# Mutating an antibody Fv against a Staphylococcus aureus MarR protein

The target was a MarR family regulatory protein from Staphylococcus aureus.

Target sequence: MLSQEFFNSFITIYRPYLKLAEPILEKHNIYYGQWLILRDIAKYQPTTLIEISHRRAIEKPTARKTLKALIENDLITVENSLEDKRQKFLTLTPKGHELYEIVVLMYKSSNKQ

Starting antibody Fv: VH: EVQLVESGGGLVQPGGSLRLSCAASGFSLDYYDMSWVRQAPGKGLEWVATIEDDDSSTYYLDSVKGRFTISRDSSKNTLYLQMNSLRAEDTAVYYCAPEDYFNFDYWGQGTLVTVSS VL: DIQMTQSPSSLSASVGDRVTITCKASQNIKKFLAWYQQKPGKAPKTLIYLASKLETGVPSRFSGSGSGTDFTLTISSLQPEDFATYFCLQQYSYPFTFGQGTKVEIK

In silico complex, binder last:
């Protein structure tokens, strides 16, 4: 009972956000799942794959595949850790910052109604 | 501390089989795409195979497709390369290497495979 | 398949020289290019990843540049420990391919 009503309400709210962002994301060759990871990095950078996986409650292989796609599109970059050679940190590139701002601005414009 | 130890190499006749192992310690194989890279004596480096961290995606050098199988066992933190129908041109030192952010971070010391009659 | 062509195949240089090694890809690989150093009997060691990022612990005399198809590794002032063979690698698409290597020798 509670899960069905919650699920239906979630779908109703989530779908319009998907539709609104989709044209801009397609223009930059990324899909909505990749946008959610990019947005997470924008909020928490510098951050790591493990931290993203925990915050987003997604499996580590899925997060890694998404991060590869964001790097391929020059939206995020990798930096070395000074303390641990194996650890690297993720931040947005200038192009990634630009995309983040465009999508955020689009949502703000829609909500003014 | 990160360590990769390859084993299972040796002398084998053409048409024979070997299984290479790469035991990892100090990190979990589950976080990395894992690759085998080989180097024939006196020659350059050649990528052989990759298993991506989702375990369902494998990729092979064309000349080894159908003969070699890359796999991993997460419970043993070990990468494998099953090599069947071996040929003389497969003679090489075989390295295992994790990939992190489009970079082979660490390499083992390698294990030698010699294919000769 | 993406072919990686290194130049030169070998070179002789003195300590203190500036050394430049180039790698050309047969297709656009964006920045997905790494440089490795290998000494005889040893496994390769990473110098540069993502075309220009210096790996931790690698001396700052090493630098990488380029994107697309043309890439360069530079050693600004060659040291005795830099005499080795250098390889580029593309990881833009499968199959991943190495350049044939550049041997740097003492003059």
């Amino acid at each position: 009972m509670l899960s069905q009503e919650f699920f239906n309400s979630f779908i109703t709210i989530y779908r319009p956000y998907l539709k609104l962002a989709e044209p801009i994301l397609e223009k930059h060759n990324i899909y909505y799942g990749q946008w959610l990871i990019l947005r997470d990095i924008a909020k928490y950078q510098p951050t790591t794959l493990i931290e993203i996986s925990h915050r987003r409650a997604i499996e580590k292989p899925t997060a890694r595949k998404t991060l590869k796609a964001l790097i391929e599109n020059d939206l995020i970059t990798v930096e070395n850790s000074l303390e641990d050679k194996r650890q690297k940190f993720l931040t947005l590139t200038p192009k990634g910052h630009e995309l983040y701002e465009i999508v955020v601005l689009m949502y703000k414009s829609s909500n003014k109604q | 501390e990160v360590q990769l130890v390859e084993s299972g190499g040796g002398l084998v006749q053409p048409g024979g089989s070997l299984r290479l192992s790469c035991a990892a310690s100090g990190f979990s194989l589950d976080y990395y795409d894992m690759s085998w890279v080989r180097q024939a004596p006196g020659k350059g480096l050649e990528w052989v195979a990759t298993i991506e961290d989702d375990d369902s995606s494998t990729y092979y050098l064309d000349s080894v497709k159908g003969r070699f199988t890359i796999s991993r066992d997460s419970s043993k933190n070990t990468l494998y390369l099953q090599m069947n129908s071996l040929r003389a041109e497969d003679t090489a030192v075989y390295y295992c290497a994790p990939e992190d952010y489009f970079n082979f971070d660490y390499w083992g010391q390698g294990t030698l495979v010699t294919v000769s009659s | 398949d993406i072919q990686m062509t290194q130049s030169p195949s070998s070179l002789s240089a003195s300590v203190g020289d500036r050394v430049t090694i180039t790698c050309k890809a047969s297709q656009n690989i964006k920045k997905f290019l790494a440089w490795y150093q290998q000494k005889p009997g040893k496994a390769p060691k990473t110098l540069i990843y993502l075309a220009s990022k210096l790996e931790t612990g690698v001396p700052s005399r090493f630098s990488g540049s380029g994107s697309g198809t043309d890439f360069t590794l530079t050693i600004s002032s060659l040291q005795p420990e830099d005499f080795a063979t250098y390889f580029c690698l593309q990881q833009y698409s499968y199959p991943f391919t190495f350049g044939q290597g550049t041997k740097v020798e003492i003059k």

The starting design had no well-defined position on the target. All structures and binding effects here came from computation, not experiment. Residues are numbered sequentially along each chain, and each mutant was made from, and compared with, the incumbent, the best design so far.

## 1. Heavy-chain D54W

Asp54 in CDR-H2, with no assignable contacts, became tryptophan. The mutation was predicted to be deleterious. The Fv remained unplaced, so contacts offered no explanation.

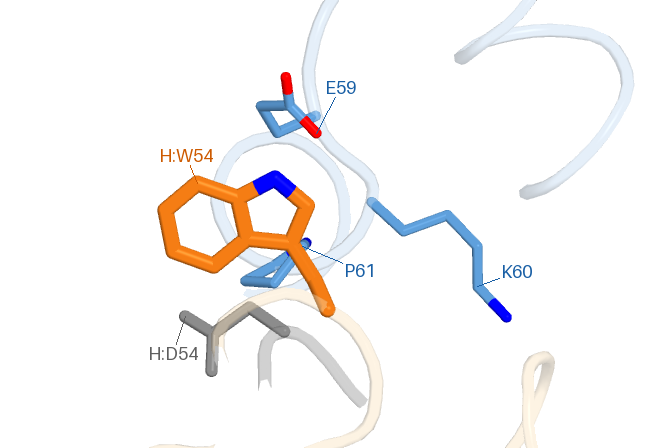
Heavy-chain D54W near target Glu59, Lys60 and Pro61, with the old side chain gray, the new one orange and target residues blue. Throughout, dashed lines are the polar contacts of just the one model drawn; only those that persist from model to model count as bonds in the text.

## 2. Heavy-chain F27P

Proline replaced Phe27 in CDR-H1, which likewise had no known partner. Predicted affinity rose sharply, and this mutant became the incumbent. The Fv now had a defined pose, although Pro27 made no lasting target contact. Proline restricts the backbone and may have shaped the loop favorably.

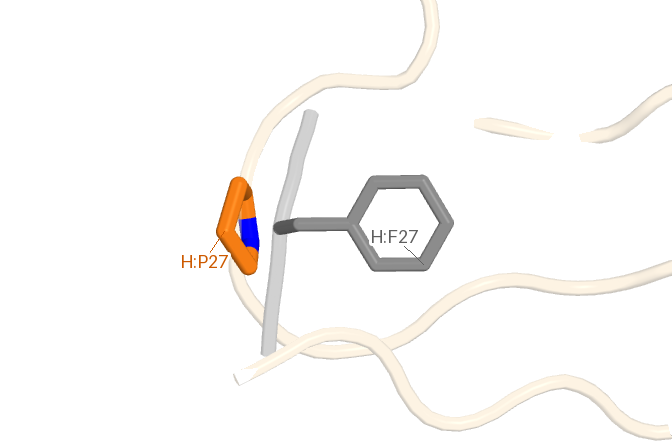
Heavy-chain F27P, with no target residue close enough to draw.

## 3. Heavy-chain Y31F, Y59G and Y101K

Tyr31 touched target Ser53 and hydrogen-bonded to His54 and, through its backbone, Arg64. Tyr59 had no regular partner. Tyr101 in CDR-H3 lay against target Val78, Lys88 and Leu90 and hydrogen-bonded to the Leu49 backbone.

The mutant was predicted to bind far worse and had no reliable pose. Lysine may have suited the largely hydrophobic patch poorly, but no mutation was isolated.

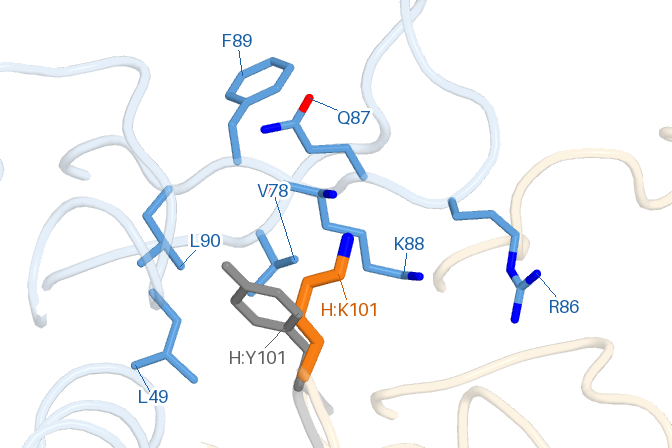
Heavy-chain Y101K amid target Leu49, Val78, Lys88 and Leu90.

## 4. Heavy-chain E99D

Glu99 in CDR-H3 hydrogen-bonded through its backbone to target Arg64. Shortening it was predicted to be strongly deleterious, and the pose became uncertain. Since aspartate keeps the charge, side-chain reach or loop shape probably mattered.

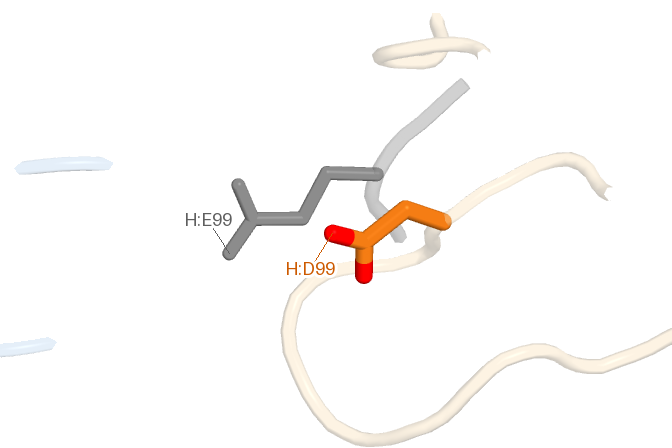
Heavy-chain E99D, with no target residue within drawing range.

## 5. Heavy-chain D30W, Y31R and F102Y

Asp30 had no persistent contact, Tyr31 met target Ser53, His54 and Arg64, and Phe102 rested on helical Leu67, Lys68 and Ile71. Predicted affinity fell steeply. With no dependable pose, the cause could not be traced, though Arg31 may have been repelled by this basic surface.

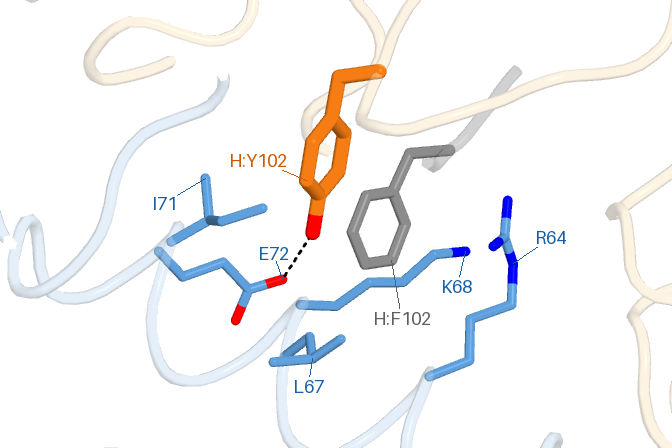
Heavy-chain F102Y beside target Arg64, Leu67, Lys68 and Ile71.

## 6. Heavy-chain E99D and F102W

These mutations altered the residue bonded to target Arg64 and the ring lying on Leu67, Lys68 and Ile71. The pair scored far below the incumbent and lacked a settled pose. E99D had done the same alone, so little could be concluded about tryptophan.

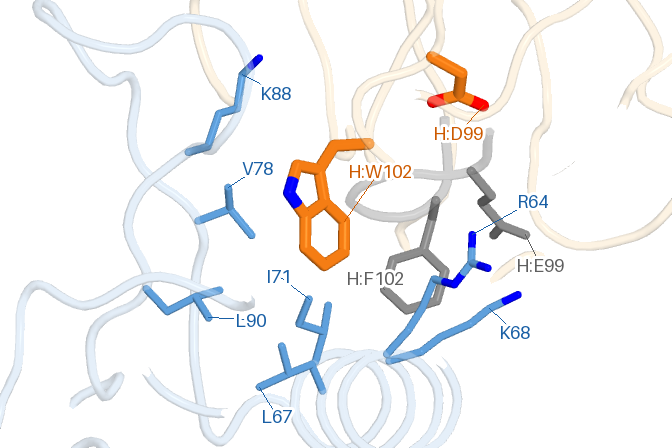
Heavy-chain F102W and E99D, with target residues including Arg64, Leu67, Lys68 and Ile71.

## 7. Heavy-chain Y32F and Y106R, light-chain F32L

Heavy-chain Tyr32 grazed target Ile50 and Arg64, and Tyr106 leaned on Arg86. Light-chain Phe32 covered target Lys68, Ile71 and Glu72. The combination was predicted to be neutral and was not kept.

The pose shifted. Leu32 reached only Glu72, Arg106 made no stable contact, and heavy-chain Tyr101 lost its Leu49 hydrogen bond. New salt bridges, from heavy-chain Asp33 to target Lys68 and Asp53 to Arg64, may have compensated.

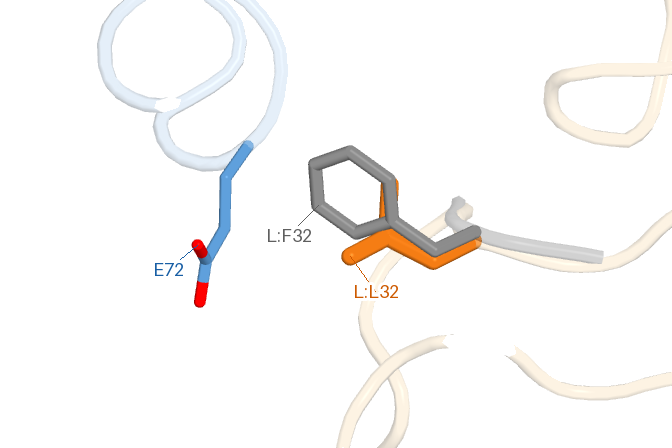
Light-chain F32L next to target Glu72.

## 8. Heavy-chain D54G and F102W, light-chain K30N

Heavy-chain Asp54 and light-chain Lys30 formed salt bridges with target Lys65 and Glu72, respectively. Heavy-chain Phe102 sat on Leu67, Lys68 and Ile71. This mutant was predicted to bind much better and became the incumbent.

Trp102 extended the packing to Arg64, Asn30 hydrogen-bonded to the Glu72 backbone, and light-chain Lys31 gained a salt bridge with target Asp74. These gains apparently outweighed losses that included heavy-chain Asp54 and Glu52 pairing with Lys65. No single mutation could be credited.

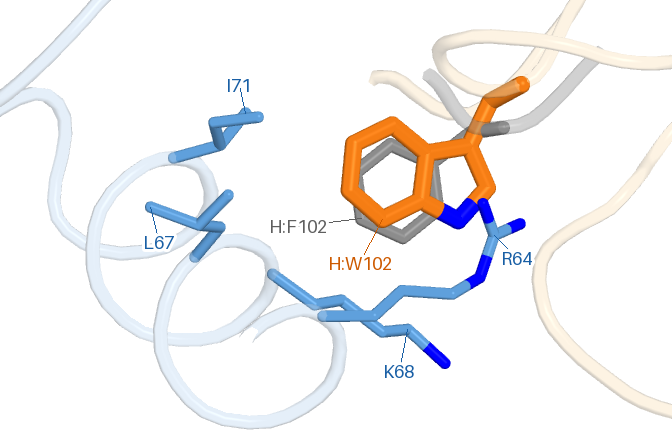
Heavy-chain F102W against target Arg64, Leu67, Lys68 and Ile71.

## 9. Heavy-chain Y101H, light-chain F32Y and Y92F

Heavy-chain Tyr101 occupied the target patch of Leu49, Val78, Lys88 and Leu90. Light-chain Phe32 touched Lys68, Ile71 and Glu72, while Tyr92 in CDR-L3 hydrogen-bonded to Lys68 and Glu72.

Predicted affinity fell a long way, and the Fv could not be placed reliably. Every position stayed aromatic, suggesting that ring size or hydroxyl placement mattered somewhere among them.

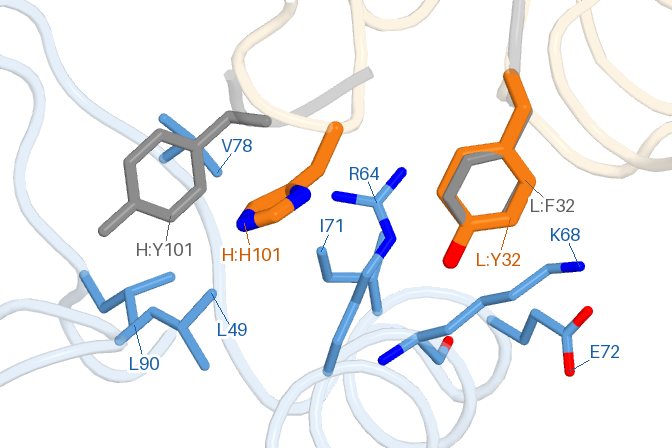
Heavy-chain Y101H and light-chain F32Y, with target residues including Leu49, Lys68, Glu72 and Val78.

## 10. Heavy-chain D53Y, light-chain K53E and E55Q

Each original residue formed a salt bridge: heavy-chain Asp53 with target Lys60, light-chain Lys53 with Glu79, and light-chain Glu55 with Lys88. The mutant scored far below the incumbent.

Tyr53 lay against Leu49 and Lys60, Glu53 only brushed Thr77 and Val78, and Gln55 hydrogen-bonded to Lys88. These contacts probably could not replace the charge pairing.

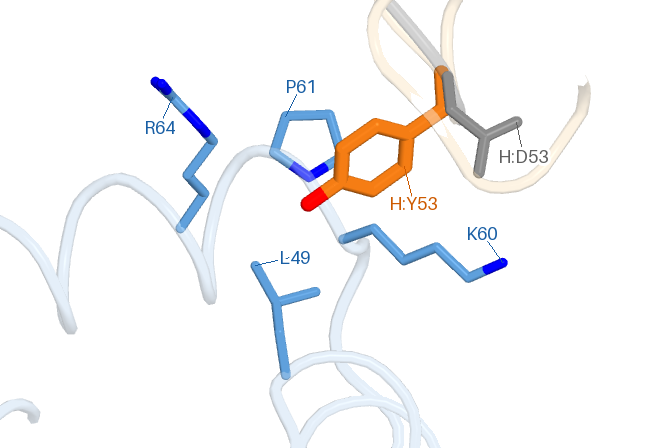
Heavy-chain D53Y near target Leu49, Lys60, Pro61 and Arg64.

## 11. Heavy-chain W102F, light-chain N30K

Trp102 spanned target Arg64, Leu67, Lys68 and Ile71, and Asn30 bonded to the Glu72 backbone. Restoring the original residues was predicted to be highly deleterious and left no clear pose. D54G remained, so the earlier gain seemed to require Trp102, Asn30 or both.

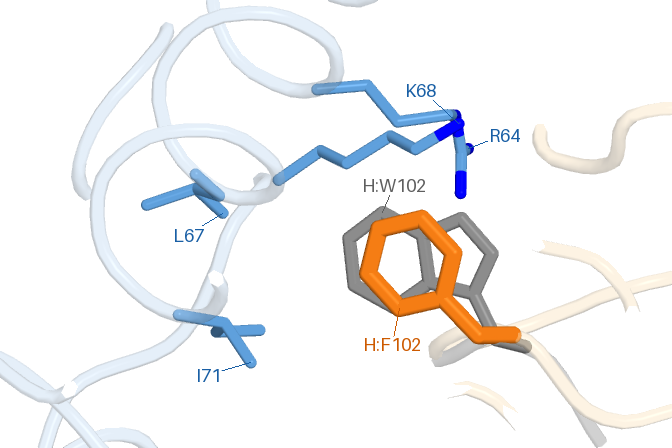
Heavy-chain W102F facing target Arg64, Leu67, Lys68 and Ile71.

## 12. Light-chain F32Y and Y92W

Phe32 and Tyr92 both contacted target Lys68 and Glu72, with Phe32 also reaching Ile71. The mutant was predicted to bind much worse, with an unresolved pose. Crowding or loss of the Tyr92 hydroxyl was plausible, but F32Y, shared with mutant 9, was never tested alone.

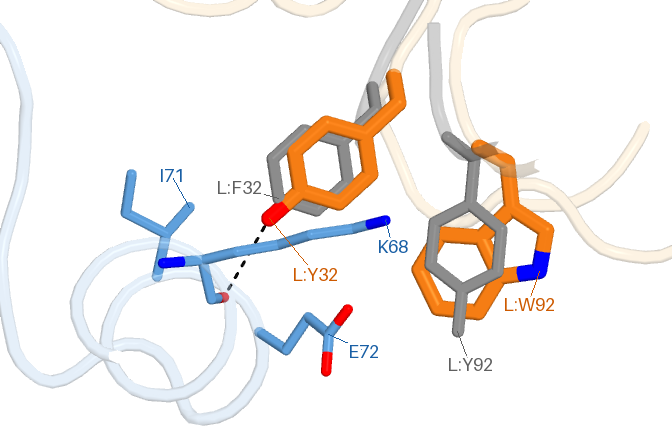
Light-chain F32Y and Y92W by target Lys68, Ile71 and Glu72.

## 13. Light-chain N30F

Asn30 in CDR-L1 touched target Glu72 and hydrogen-bonded to its backbone. With phenylalanine there, predicted affinity fell sharply.

The ring still touched Glu72 but could not supply the hydrogen bond. Heavy-chain Tyr101 also lost its Leu49 bond and its packing with Val78 and Lys88, despite new contacts elsewhere in CDR-H3. A small polar residue here may have helped align the whole interface.

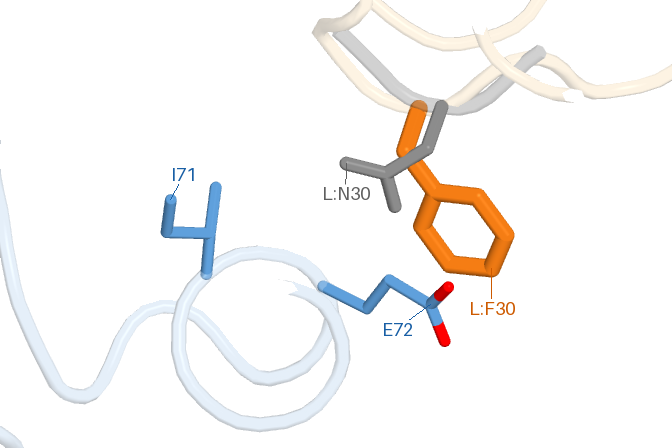
Light-chain N30F alongside target Ile71 and Glu72.

## 14. Heavy-chain D53Y and W102Q

Asp53 paired with target Lys60, and Trp102 covered the helix from Arg64 to Ile71. The double mutant scored far below the incumbent.

Tyr53 touched Lys60 and Pro61 without a salt bridge, and Gln102 scarcely reached Lys68. Heavy-chain Glu99 lost a salt bridge to Arg64, and Tyr101 its Leu49 bond. Lost charge and lost aromatic surface could both have contributed.

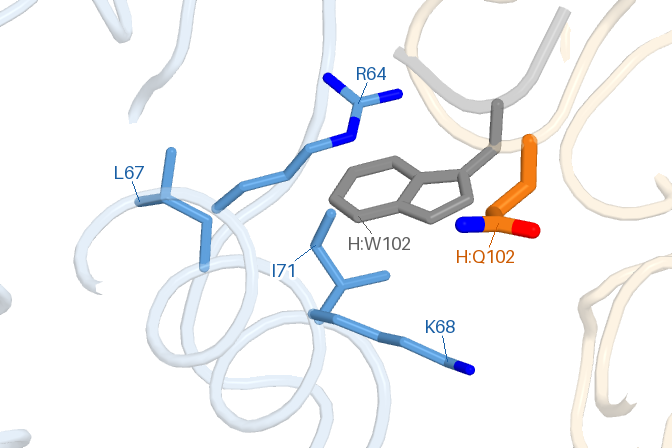
Heavy-chain W102Q opposite target Arg64, Leu67, Lys68 and Ile71.

## 15. Heavy-chain Y31D and D100I

Tyr31 now rested on target Ile50, while Asp100 had no consistent partner. The pair was predicted to be beneficial and became the incumbent.

Asp31 kept the Ile50 contact and added a salt bridge to Lys60. The Ile100 backbone hydrogen-bonded to Arg64, while heavy-chain Glu99 lost its salt bridge there. Better-placed negative charge may have helped, though the mutations were not separated.

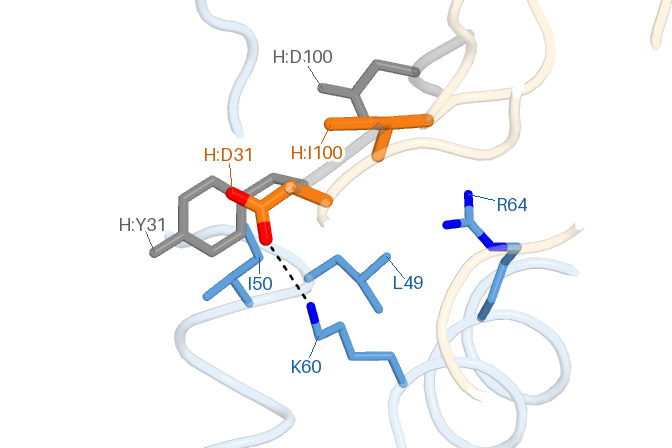
Heavy-chain Y31D and D100I near target Leu49, Ile50, Lys60 and Arg64.

## 16. Heavy-chain Y101I

Tyr101 hydrogen-bonded to the target Leu49 backbone and packed with Leu49, Val78, Lys88 and Leu90. The isoleucine mutant was predicted to bind worse.

Ile101 retained only Val78 and Lys88, and heavy-chain Asp105 lost its Lys88 salt bridge, although Pro27 now touched Arg86. Hydrophobicity alone seemed unable to replace tyrosine's reach and hydroxyl.

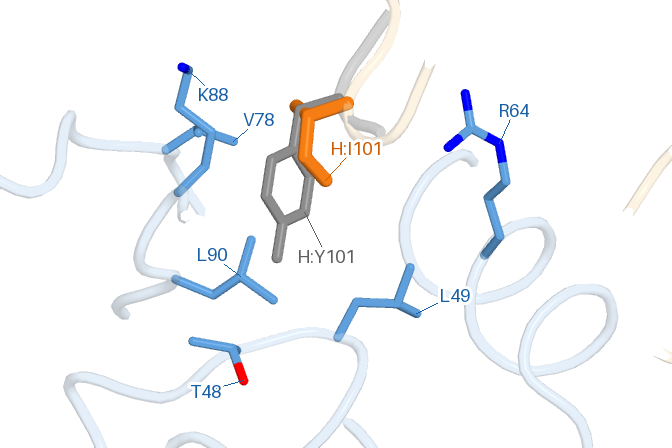
Heavy-chain Y101I among target Leu49, Val78, Lys88 and Leu90.

## The resulting design

Mutant 15 was best overall, carrying heavy-chain F27P, Y31D, D54G, D100I and F102W with light-chain K30N. It was predicted to bind far better than the start, through a confidently modelled interface.

Final sequence: VH: EVQLVESGGGLVQPGGSLRLSCAASGPSLDDYDMSWVRQAPGKGLEWVATIEDGDSSTYYLDSVKGRFTISRDSSKNTLYLQMNSLRAEDTAVYYCAPEIYWNFDYWGQGTLVTVSS VL: DIQMTQSPSSLSASVGDRVTITCKASQNINKFLAWYQQKPGKAPKTLIYLASKLETGVPSRFSGSGSGTDFTLTISSLQPEDFATYFCLQQYSYPFTFGQGTKVEIK

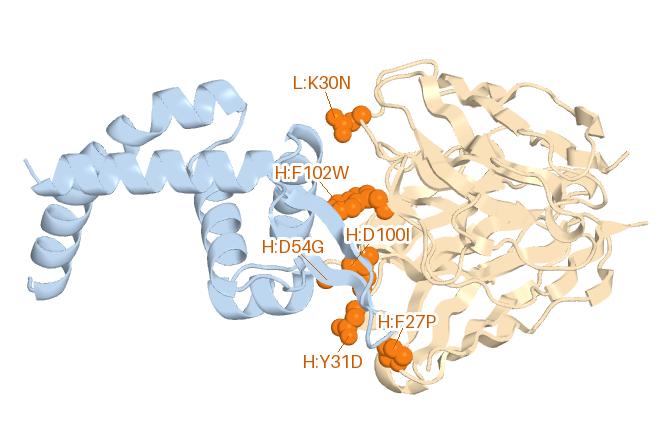
The final complex, with the target pale blue, the binder pale orange and mutated side chains as orange spheres.

## What the target wanted

The predictions favored two aromatic anchors in heavy-chain CDR-H3: Tyr101, bonded to the target Leu49 backbone beside Val78 and Leu90, and Trp102, spread across Arg64, Leu67, Lys68 and Ile71. Heavy-chain Pro27 appeared to help indirectly.

Around these, the favored design matched charges. Heavy-chain Asp31, Asp33 and Asp53 met target Lys60 and Arg64, and heavy-chain Asp105 and light-chain Glu55 met Lys88. Light-chain Lys31 and Lys53 paired with target Asp74 and Glu79. Near target Glu72, the light chain supplied a small polar Asn30 and the rings of Phe32 and Tyr92.

The predictions argued against shortening heavy-chain Glu99, replacing Tyr101 with isoleucine, or putting phenylalanine at light-chain position 30. On evidence from combined mutations only, they also disfavored shrinking Trp102, changing light-chain Phe32 and Tyr92 together, and removing the salt bridges to target Lys60, Glu79 and Lys88.